Interviewer: The target is a TIGR04076 family protein from an unclassified Desulfovibrio, and the binder is a 65-residue minibinder.
Target sequence: MKEYPANRLPLSMGNARKPLRITVVRTTELKDIYGDTPPKGLCGQTEMTCPCFKVGDCYMVTDKGGKPPADFPCAWAWHDLFQVVLGLQLGGNYPEFEEGVYYASCTNGLHPVFFRLERVE
Starting binder sequence: HLFGMSIAEAIQYINREMNKYKQILMLEAYDRIKAGEDEEEVNKEIQQKLFDGHVEMDDLLDLLN

This is the structural model for those sequences.
Amino acid sequence: MKEYPANRLPLSMGNARKPLRITVVRTTELKDIYGDTPPKGLCGQTEMTCPCFKVGDCYMVTDKGGKPPADFPCAWAWHDLFQVVLGLQLGGNYPEFEEGVYYASCTNGLHPVFFRLERVE
Amino acid sequence: HLFGMSIAEAIQYINREMNKYKQILMLEAYDRIKAGEDEEEVNKEIQQKLFDGHVEMDDLLDLLN
Repeated sequence: MKEYPANRLPLSMGNARKPLRITVVRTTELKDIYGDTPPKGLCGQTEMTCPCFKVGDCYMVTDKGGKPPADFPCAWAWHDLFQVVLGLQLGGNYPEFEEGVYYASCTNGLHPVFFRLERVE
Repeated sequence: HLFGMSIAEAIQYINREMNKYKQILMLEAYDRIKAGEDEEEVNKEIQQKLFDGHVEMDDLLDLLN
């Protein structure tokens, strides 16, 4: 059997995941992206900005990253962060950023929200 | 290993499965709203399903250590 030790999760069945802090660092407005003629929604109107997040909102991920932080308001944003949450919790680093840090956005094409994720020790 | 996968490959696999599930949920939401269900209530229910899916996938990942 070919062994890849770096590819194995810890043997502990306890909470081996590193905790994370997720901070909203920027929200956007529809007009900043599309100017005075923004796209119309299915019902003919679109929100000018995200109704869920404000700059400075902070969420602690203290359990396995499948479970969102308490009061995390948007499953779509959680979906967008999920891969990075898992990667950071398991000790991964991303070369574009500092050790234990990632900057991400949700995939809302109208008023994306930007997050800073960080491992906390 | 998840089916002989490295940790990175397992996360990638789970992400692909969740992307597929998200698309299925978006179509369900559209169909229900078009059929006359309340948009706000449908969206709340669909988002809860998506949250639950992530919990299930992370549990799967944890079982393969």
How does the starting design sit?

Designer: It lays two helices on the target. In helix 1, binder Ile11 meets target Gln83 and Leu86, while Lys22 and Met26 rest on target Trp76. In helix 2, Phe51 sits among target Pro68, Cys74, Ala75 and Trp78. Further along, the acids Asp58, Asp59 and Asp62 face target Arg17 and Lys64. The structures are modelled, and every verdict on binding comes from a predicted interface score, not from a measurement. This design is the first baseline.

Interviewer: The first candidate carries N15G and H54Y. What do the old residues do?

Designer: Asn15, in helix 1, hydrogen-bonds to target Gln83. His54, in helix 2, packs against target Gly66, Trp78, His79 and Phe82 and hydrogen-bonds to His79. The candidate is inferior by the score, so the baseline stands. Tyr54 keeps the His79 bond but loses Gly66, and Gly15 hardly reaches Gln83. Glycine has no side chain to offer there, which probably contributes.

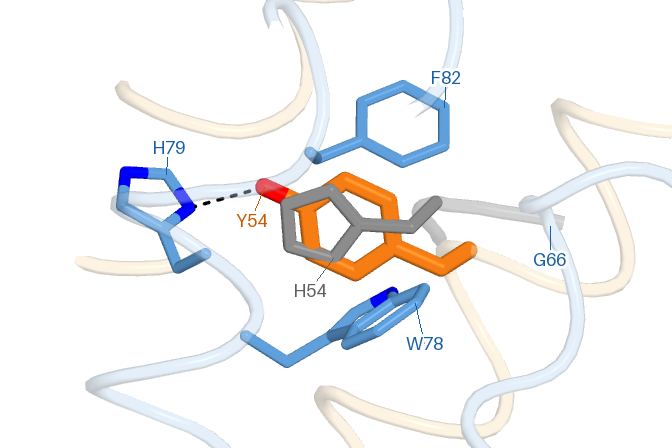
Close-up of H54Y, with the old side chain in gray, the new one in orange and the target's Gly66, Trp78, His79 and Phe82 in blue. Each close-up shows one of several predicted models, with close polar atoms joined by dashes; the description keeps to bonds found in a majority of the models.

Interviewer: Next, M18L with F51V. What is at stake?

Designer: Met18, in helix 1, only grazes target His79. Phe51 is the broad helix 2 contact I describe at the start. Predicted affinity stays about level, and the baseline is kept. Leu18 now packs on target Phe82, while Val51 holds only Pro68. One plausible reading is that the new contact offsets the smaller side chain at 51, but the pair can't be separated.

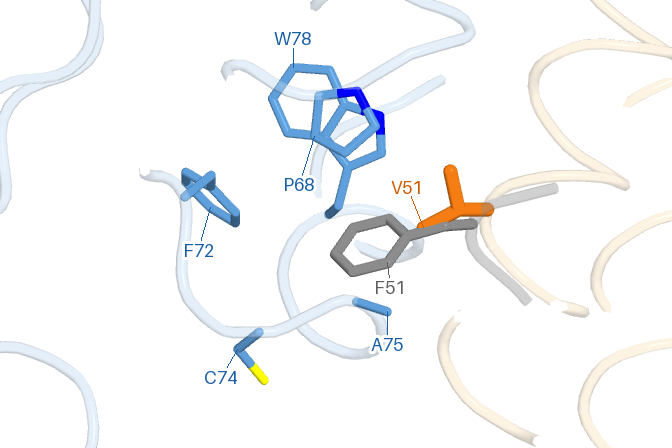
Close-up of F51V beside the target's Pro68, Phe72, Cys74, Ala75 and Trp78.

Interviewer: Then I11D and D62E. One puts a charge in a greasy spot, the other lengthens an acid.

Designer: Ile11 packs on target Gln83 and Leu86, and Asp62, near the end of helix 2, makes a salt bridge with target Lys64. By the score, this candidate is neither superior nor inferior to any clear degree, and the baseline doesn't change. Asp11 gives up Leu86 but hydrogen-bonds to Gln83, and Glu62 keeps the salt bridge. Glutamate carries the same charge as aspartate, which likely explains why that contact survives.

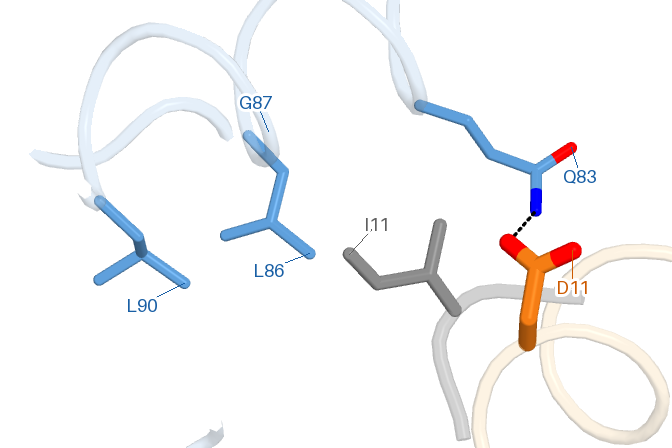
Close-up of I11D with the target's Gln83, Leu86, Gly87 and Leu90.

Interviewer: H54Y comes back, this time with D58W. What does Asp58 do?

Designer: It forms a salt bridge with target Arg17, and its side chain hydrogen-bonds to the backbone of Gly65 and Gly66. His54 has the contacts already described. The candidate underperforms in silico, and the baseline holds. The pose shifts: Trp58 packs on Arg17, Gly65, Lys67 and Leu86, yet the salt bridge is gone, as is the one between Asp59 and Lys64. Tryptophan is neutral, so lost charge pairing is a likely factor.

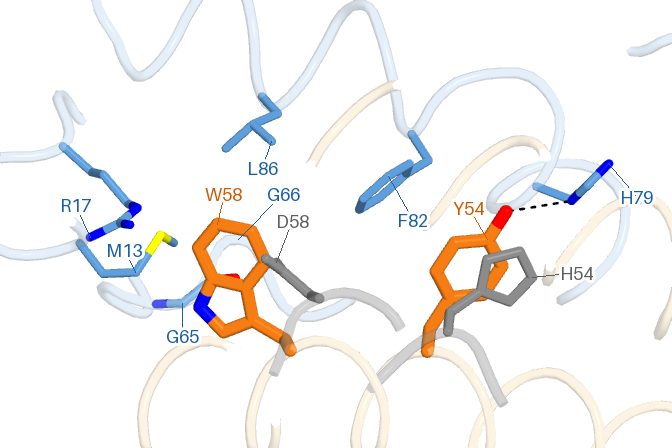
Close-up of D58W and H54Y with the target's Met13, Arg17, Gly65, Gly66, His79, Phe82 and Leu86.

Interviewer: What about I11V with L61N?

Designer: Ile11 still sits on Gln83 and Leu86. Leu61, in helix 2, lightly touches target Arg17, Leu86 and Leu90. The model rates this candidate less likely to bind, and the baseline remains. Val11 keeps both of its neighbors, and Asn61 moves to target Leu11. A polar asparagine may suit this leucine-lined area poorly, though the contacts alone don't settle it.

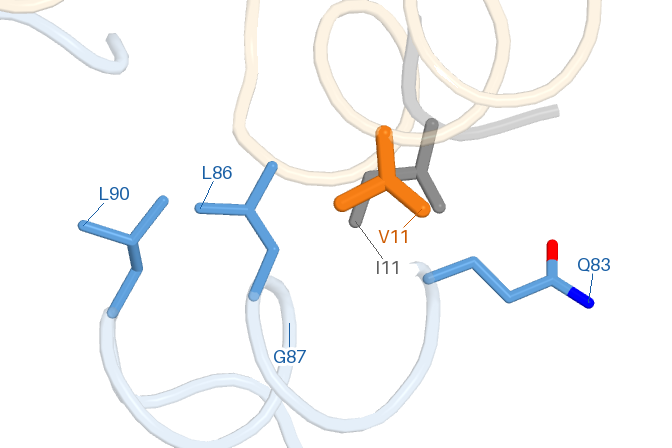
Close-up of I11V with the target's Gln83, Leu86, Gly87 and Leu90.

Interviewer: L61E and D62G now. Both positions are familiar.

Designer: Yes: Leu61 is the light contact near Leu86 and Leu90, and Asp62 pairs with Lys64. Predicted affinity falls a long way, and the baseline stays put. The model settles on no reliable pose, so there are no new contacts to read. Glycine removes the charge that faces Lys64, and glutamate puts one beside leucines; either could hurt.

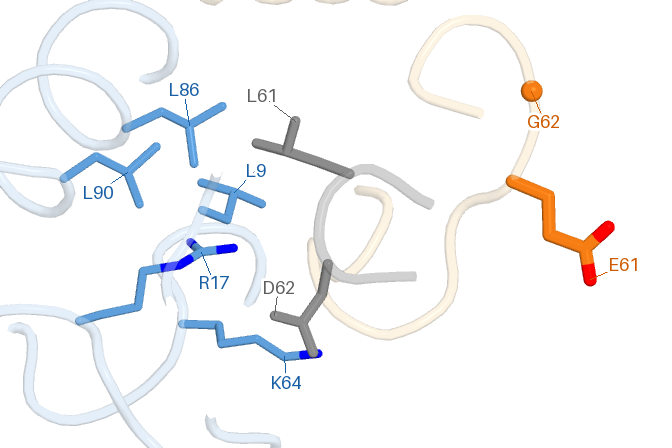
Close-up of L61E and D62G, laid onto the earlier design's pose, with the target's Leu9, Arg17, Lys64, Leu86 and Leu90.

Interviewer: N19T and K22L are both in helix 1. What are they replacing?

Designer: Asn19 hydrogen-bonds to target His79, and Lys22 lies against Trp76 and His79. This candidate outperforms the baseline in silico and replaces it, so both mutations carry forward. Thr19 keeps the hydrogen bond, and Leu22 packs on His79. Elsewhere, Glu39 gains target Cys43, and Asn43 takes up Trp76 as Ile46 loosens from it. An uncharged, nonpolar side chain probably suits this aromatic patch better than lysine, but the two mutations arrive together.

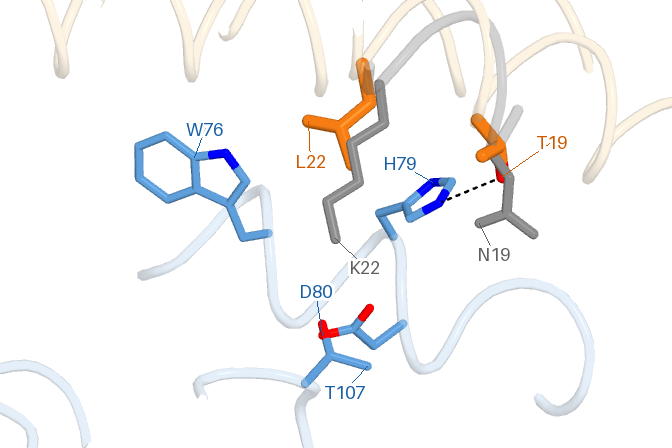
Close-up of K22L and N19T with the target's Trp76, His79, Asp80 and Thr107.

Interviewer: On that new baseline, I46V and V55A. Both trim a side chain in helix 2.

Designer: Ile46 now only brushes target Trp76. Val55 packs on target Gly66 and Lys67, and its backbone hydrogen-bonds to the backbone of Gly66. The candidate is superior by the score and becomes the baseline, with both mutations kept. Val46 packs on Trp76, Ala55 retains the backbone bond, and Ile7 gains target Leu90. Position 55 seems to matter more for its backbone than its side chain, though the pair shares the credit.

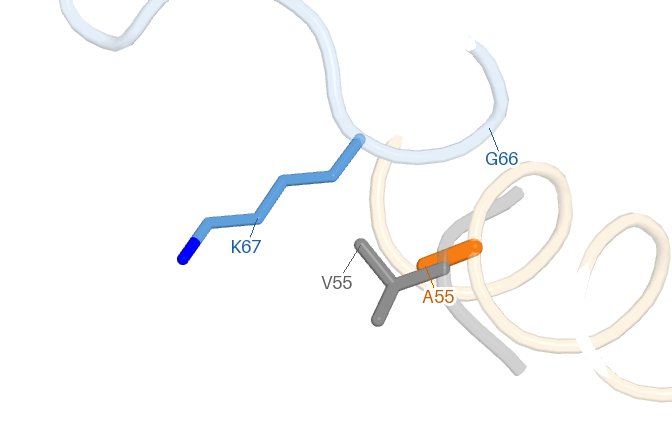
Close-up of V55A with the target's Gly66 and Lys67.

Interviewer: Q12N and L27Q: do those residues touch the target at all?

Designer: Hardly. Gln12 skims target Gln83, and Leu27 has no steady contact. Even so, the pair is predicted to weaken binding greatly, and the baseline is unchanged. Asn12 and Gln27 behave much like their predecessors at the interface. Ile7 loses Leu90 and Gln47 gains Cys74, which doesn't account for so large a drop.

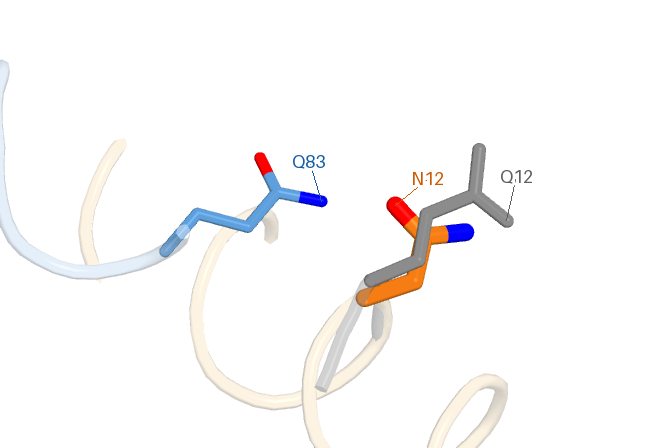
Close-up of Q12N beside the target's Gln83.

Interviewer: E41A with N43D, then, near the start of helix 2.

Designer: Glu41 has no steady target contact, and Asn43 lightly touches Trp76. The candidate is less likely to bind, by the model, so the baseline persists. Ala41 and Asp43 make the same contacts as before, or the same lack of them. What goes missing is Ile7 on Leu90 and Glu39 on Cys43. Those losses fit the result, but they don't show which mutation causes it.

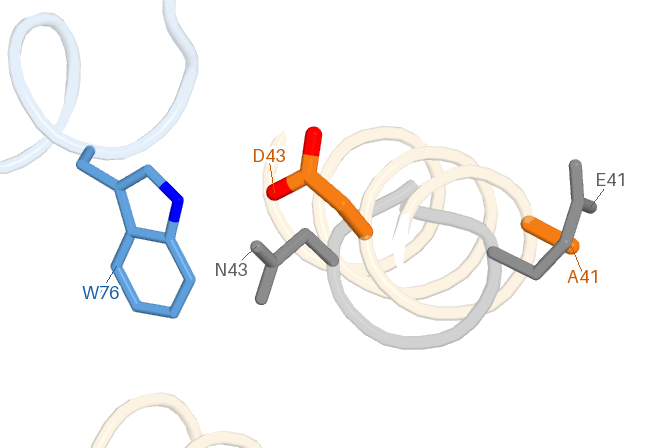
Close-up of N43D and E41A near the target's Trp76.

Interviewer: N43D appears again, paired with M18L.

Designer: Met18 now brushes both His79 and Phe82, and Asn43 still only grazes Trp76. This candidate is far inferior by the score, and the baseline stays. Leu18 does pack on Phe82, but Ile14 and Asn15 let go of that same residue, and Ile7 leaves Leu90. The gain at 18 probably doesn't repay those losses.

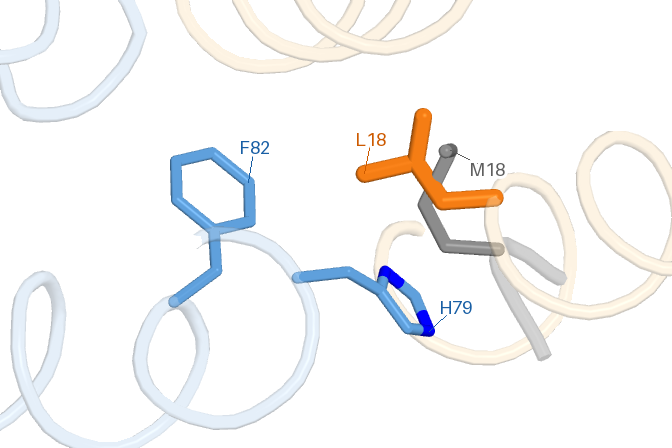
Close-up of M18L with the target's His79 and Phe82.

Interviewer: Y30R and L61M: an aromatic becomes a charge, and one nonpolar side chain becomes another.

Designer: Tyr30, late in helix 1, packs on target Leu42. Leu61 keeps its light touch on Arg17, Leu86 and Leu90. Predicted affinity drops sharply, leaving the baseline in place. Met61 packs on Leu86, but Arg30 finds no steady contact, and Ile33 also loses Leu42. A charged arginine is likely a poor partner for that leucine.

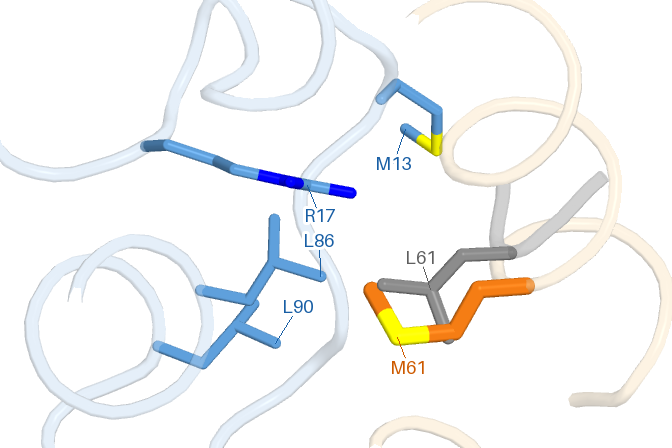
Close-up of L61M with the target's Met13, Arg17, Leu86 and Leu90.

Interviewer: L22H and M26W both face Trp76, don't they?

Designer: They do. Leu22 packs on Trp76 and His79, and Met26 on Trp76. The candidate underperforms the baseline by a wide margin in silico and is set aside. No dependable pose emerges, so new contacts can't be described. Histidine is more polar than leucine and tryptophan is bulkier than methionine; either change may disturb this patch.

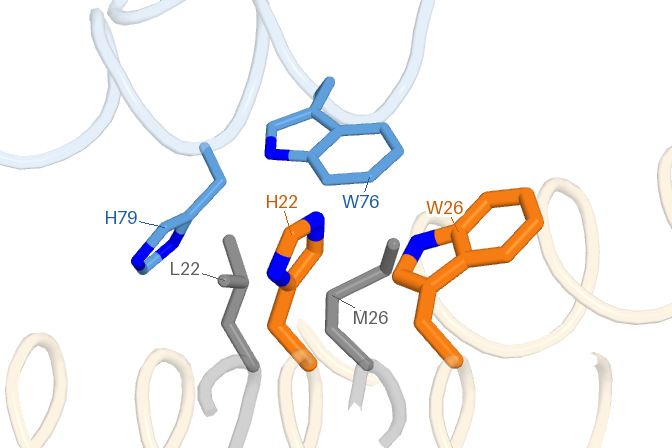
Close-up of L22H and M26W with the target's Trp76 and His79.

Interviewer: M18L with D58S: Asp58 loses its charge but stays small.

Designer: Asp58 holds the Arg17 salt bridge and the bonds to the Gly65 and Gly66 backbone, while Met18 lightly touches His79 and Phe82. The pair is predicted to weaken binding, and the baseline survives. The pose shifts. Ser58 bonds to the backbone of Gly65 and Lys67, but it can't replace the salt bridge, and Asp62 ends up near target Asp63, a like charge. Losing the acid at 58 is a reasonable suspect.

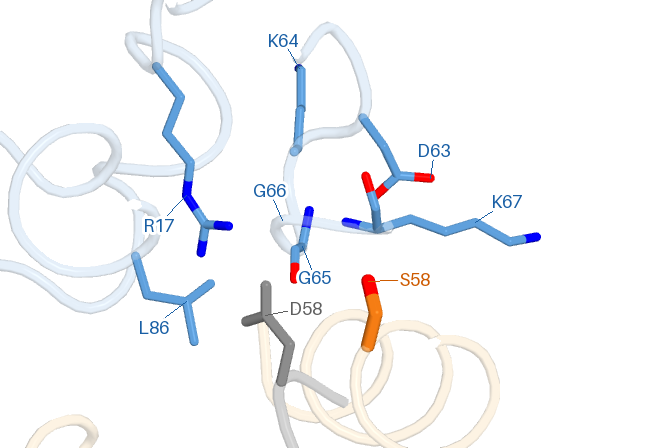
Close-up of D58S with the target's Arg17, Asp63, Lys64, Gly65, Gly66, Lys67 and Leu86.

Interviewer: F3E and M18L. Where is Phe3?

Designer: In the loop before helix 1, with no steady target contact; Met18 is as before. The model makes this candidate much less likely to bind, and the baseline is retained. Glu3 also touches nothing steadily. Leu18 packs on Phe82 while Asn15 loses it. That exchange looks too small to explain the size of the fall.

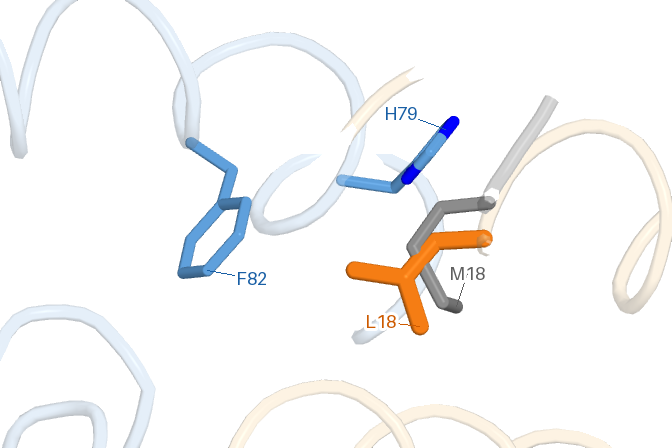
Close-up of M18L, here from the candidate with F3E, beside the target's His79 and Phe82.

Interviewer: T19I with K34L: two more nonpolar side chains.

Designer: Thr19 hydrogen-bonds to His79, and Lys34 barely meets Leu42. By the score the candidate is inferior by a large margin, and the baseline remains. There is no trustworthy pose to inspect. Isoleucine's side chain can't hydrogen-bond, so losing the link to His79 is a likely part of it.

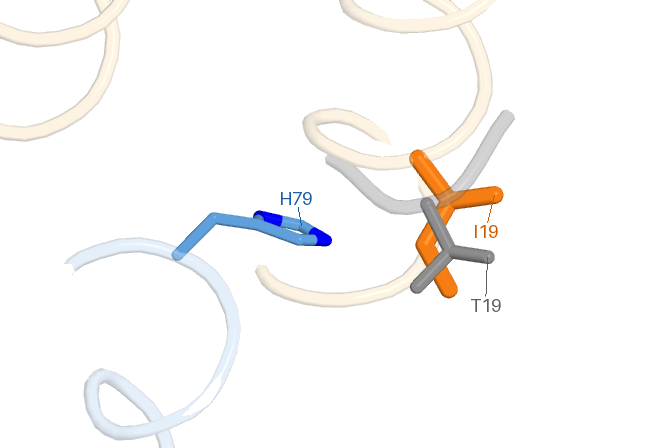
Close-up of T19I beside the target's His79.

Interviewer: And I11L with M18F?

Designer: Ile11 packs on Gln83 and Leu86, and Met18 grazes His79 and Phe82. Predicted affinity falls heavily, and the baseline stands. Leu11 keeps only Leu86. Phe18 packs on His79, but Ile14 and Asn15 lose Phe82, and Ile7 loses Leu90. The larger phenylalanine may crowd its neighbors, though either mutation could be responsible.

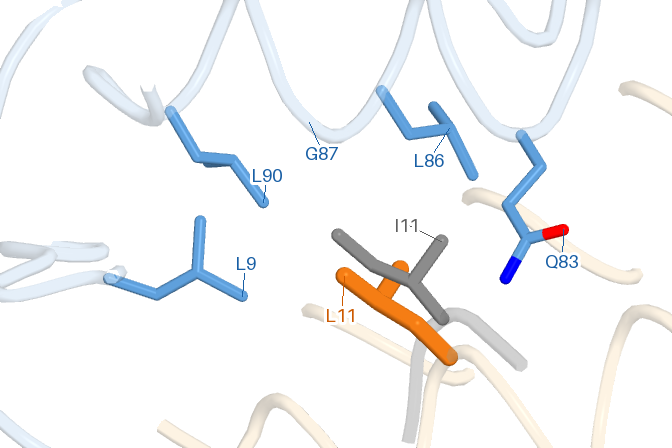
Close-up of I11L with the target's Leu9, Gln83, Leu86, Gly87 and Leu90.

Interviewer: So which design is best overall?

Designer: The baseline carrying N19T, K22L, I46V and V55A. It is far superior to the starting design by the score, and its predicted interface is confident.
Final binder sequence: HLFGMSIAEAIQYINREMTKYLQILMLEAYDRIKAGEDEEEVNKEVQQKLFDGHAEMDDLLDLLN

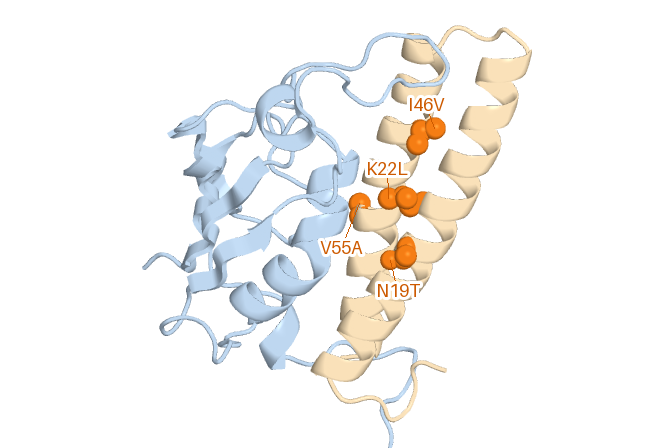
The whole final complex, with the target in pale blue, the binder in pale orange and the side chains that differ from the start as orange spheres.

Interviewer: What does this target want from a binder?

Designer: The predictions favor a nonpolar face on target Trp76 and His79: leucine at 22, methionine at 26 and valine at 46, with threonine at 19 to hydrogen-bond to His79. At 55, a small alanine is enough to keep the backbone bond to Gly66. Histidine suits 54, since tyrosine falls short in both of its pairings.

Near Arg17 and Lys64, they favor acids. Asp58 looks valuable, as both tryptophan and serine do worse there, and at 62 glutamate holds level while glycine is in a pair that fails badly. Tyrosine at 30 appears to suit Leu42 better than arginine.

Some positions resist a simple rule. At 11, aspartate holds level while valine and leucine sit in losing pairs, so greasiness alone isn't the answer. Phe51 makes broad contacts, yet valine there comes out about even. Leucine at 18 is level once, then loses in every pairing on the improved baseline. Keeping Leu61 and avoiding N43D also look prudent. Since every candidate changes two residues at once, all of these remain leanings, not proofs.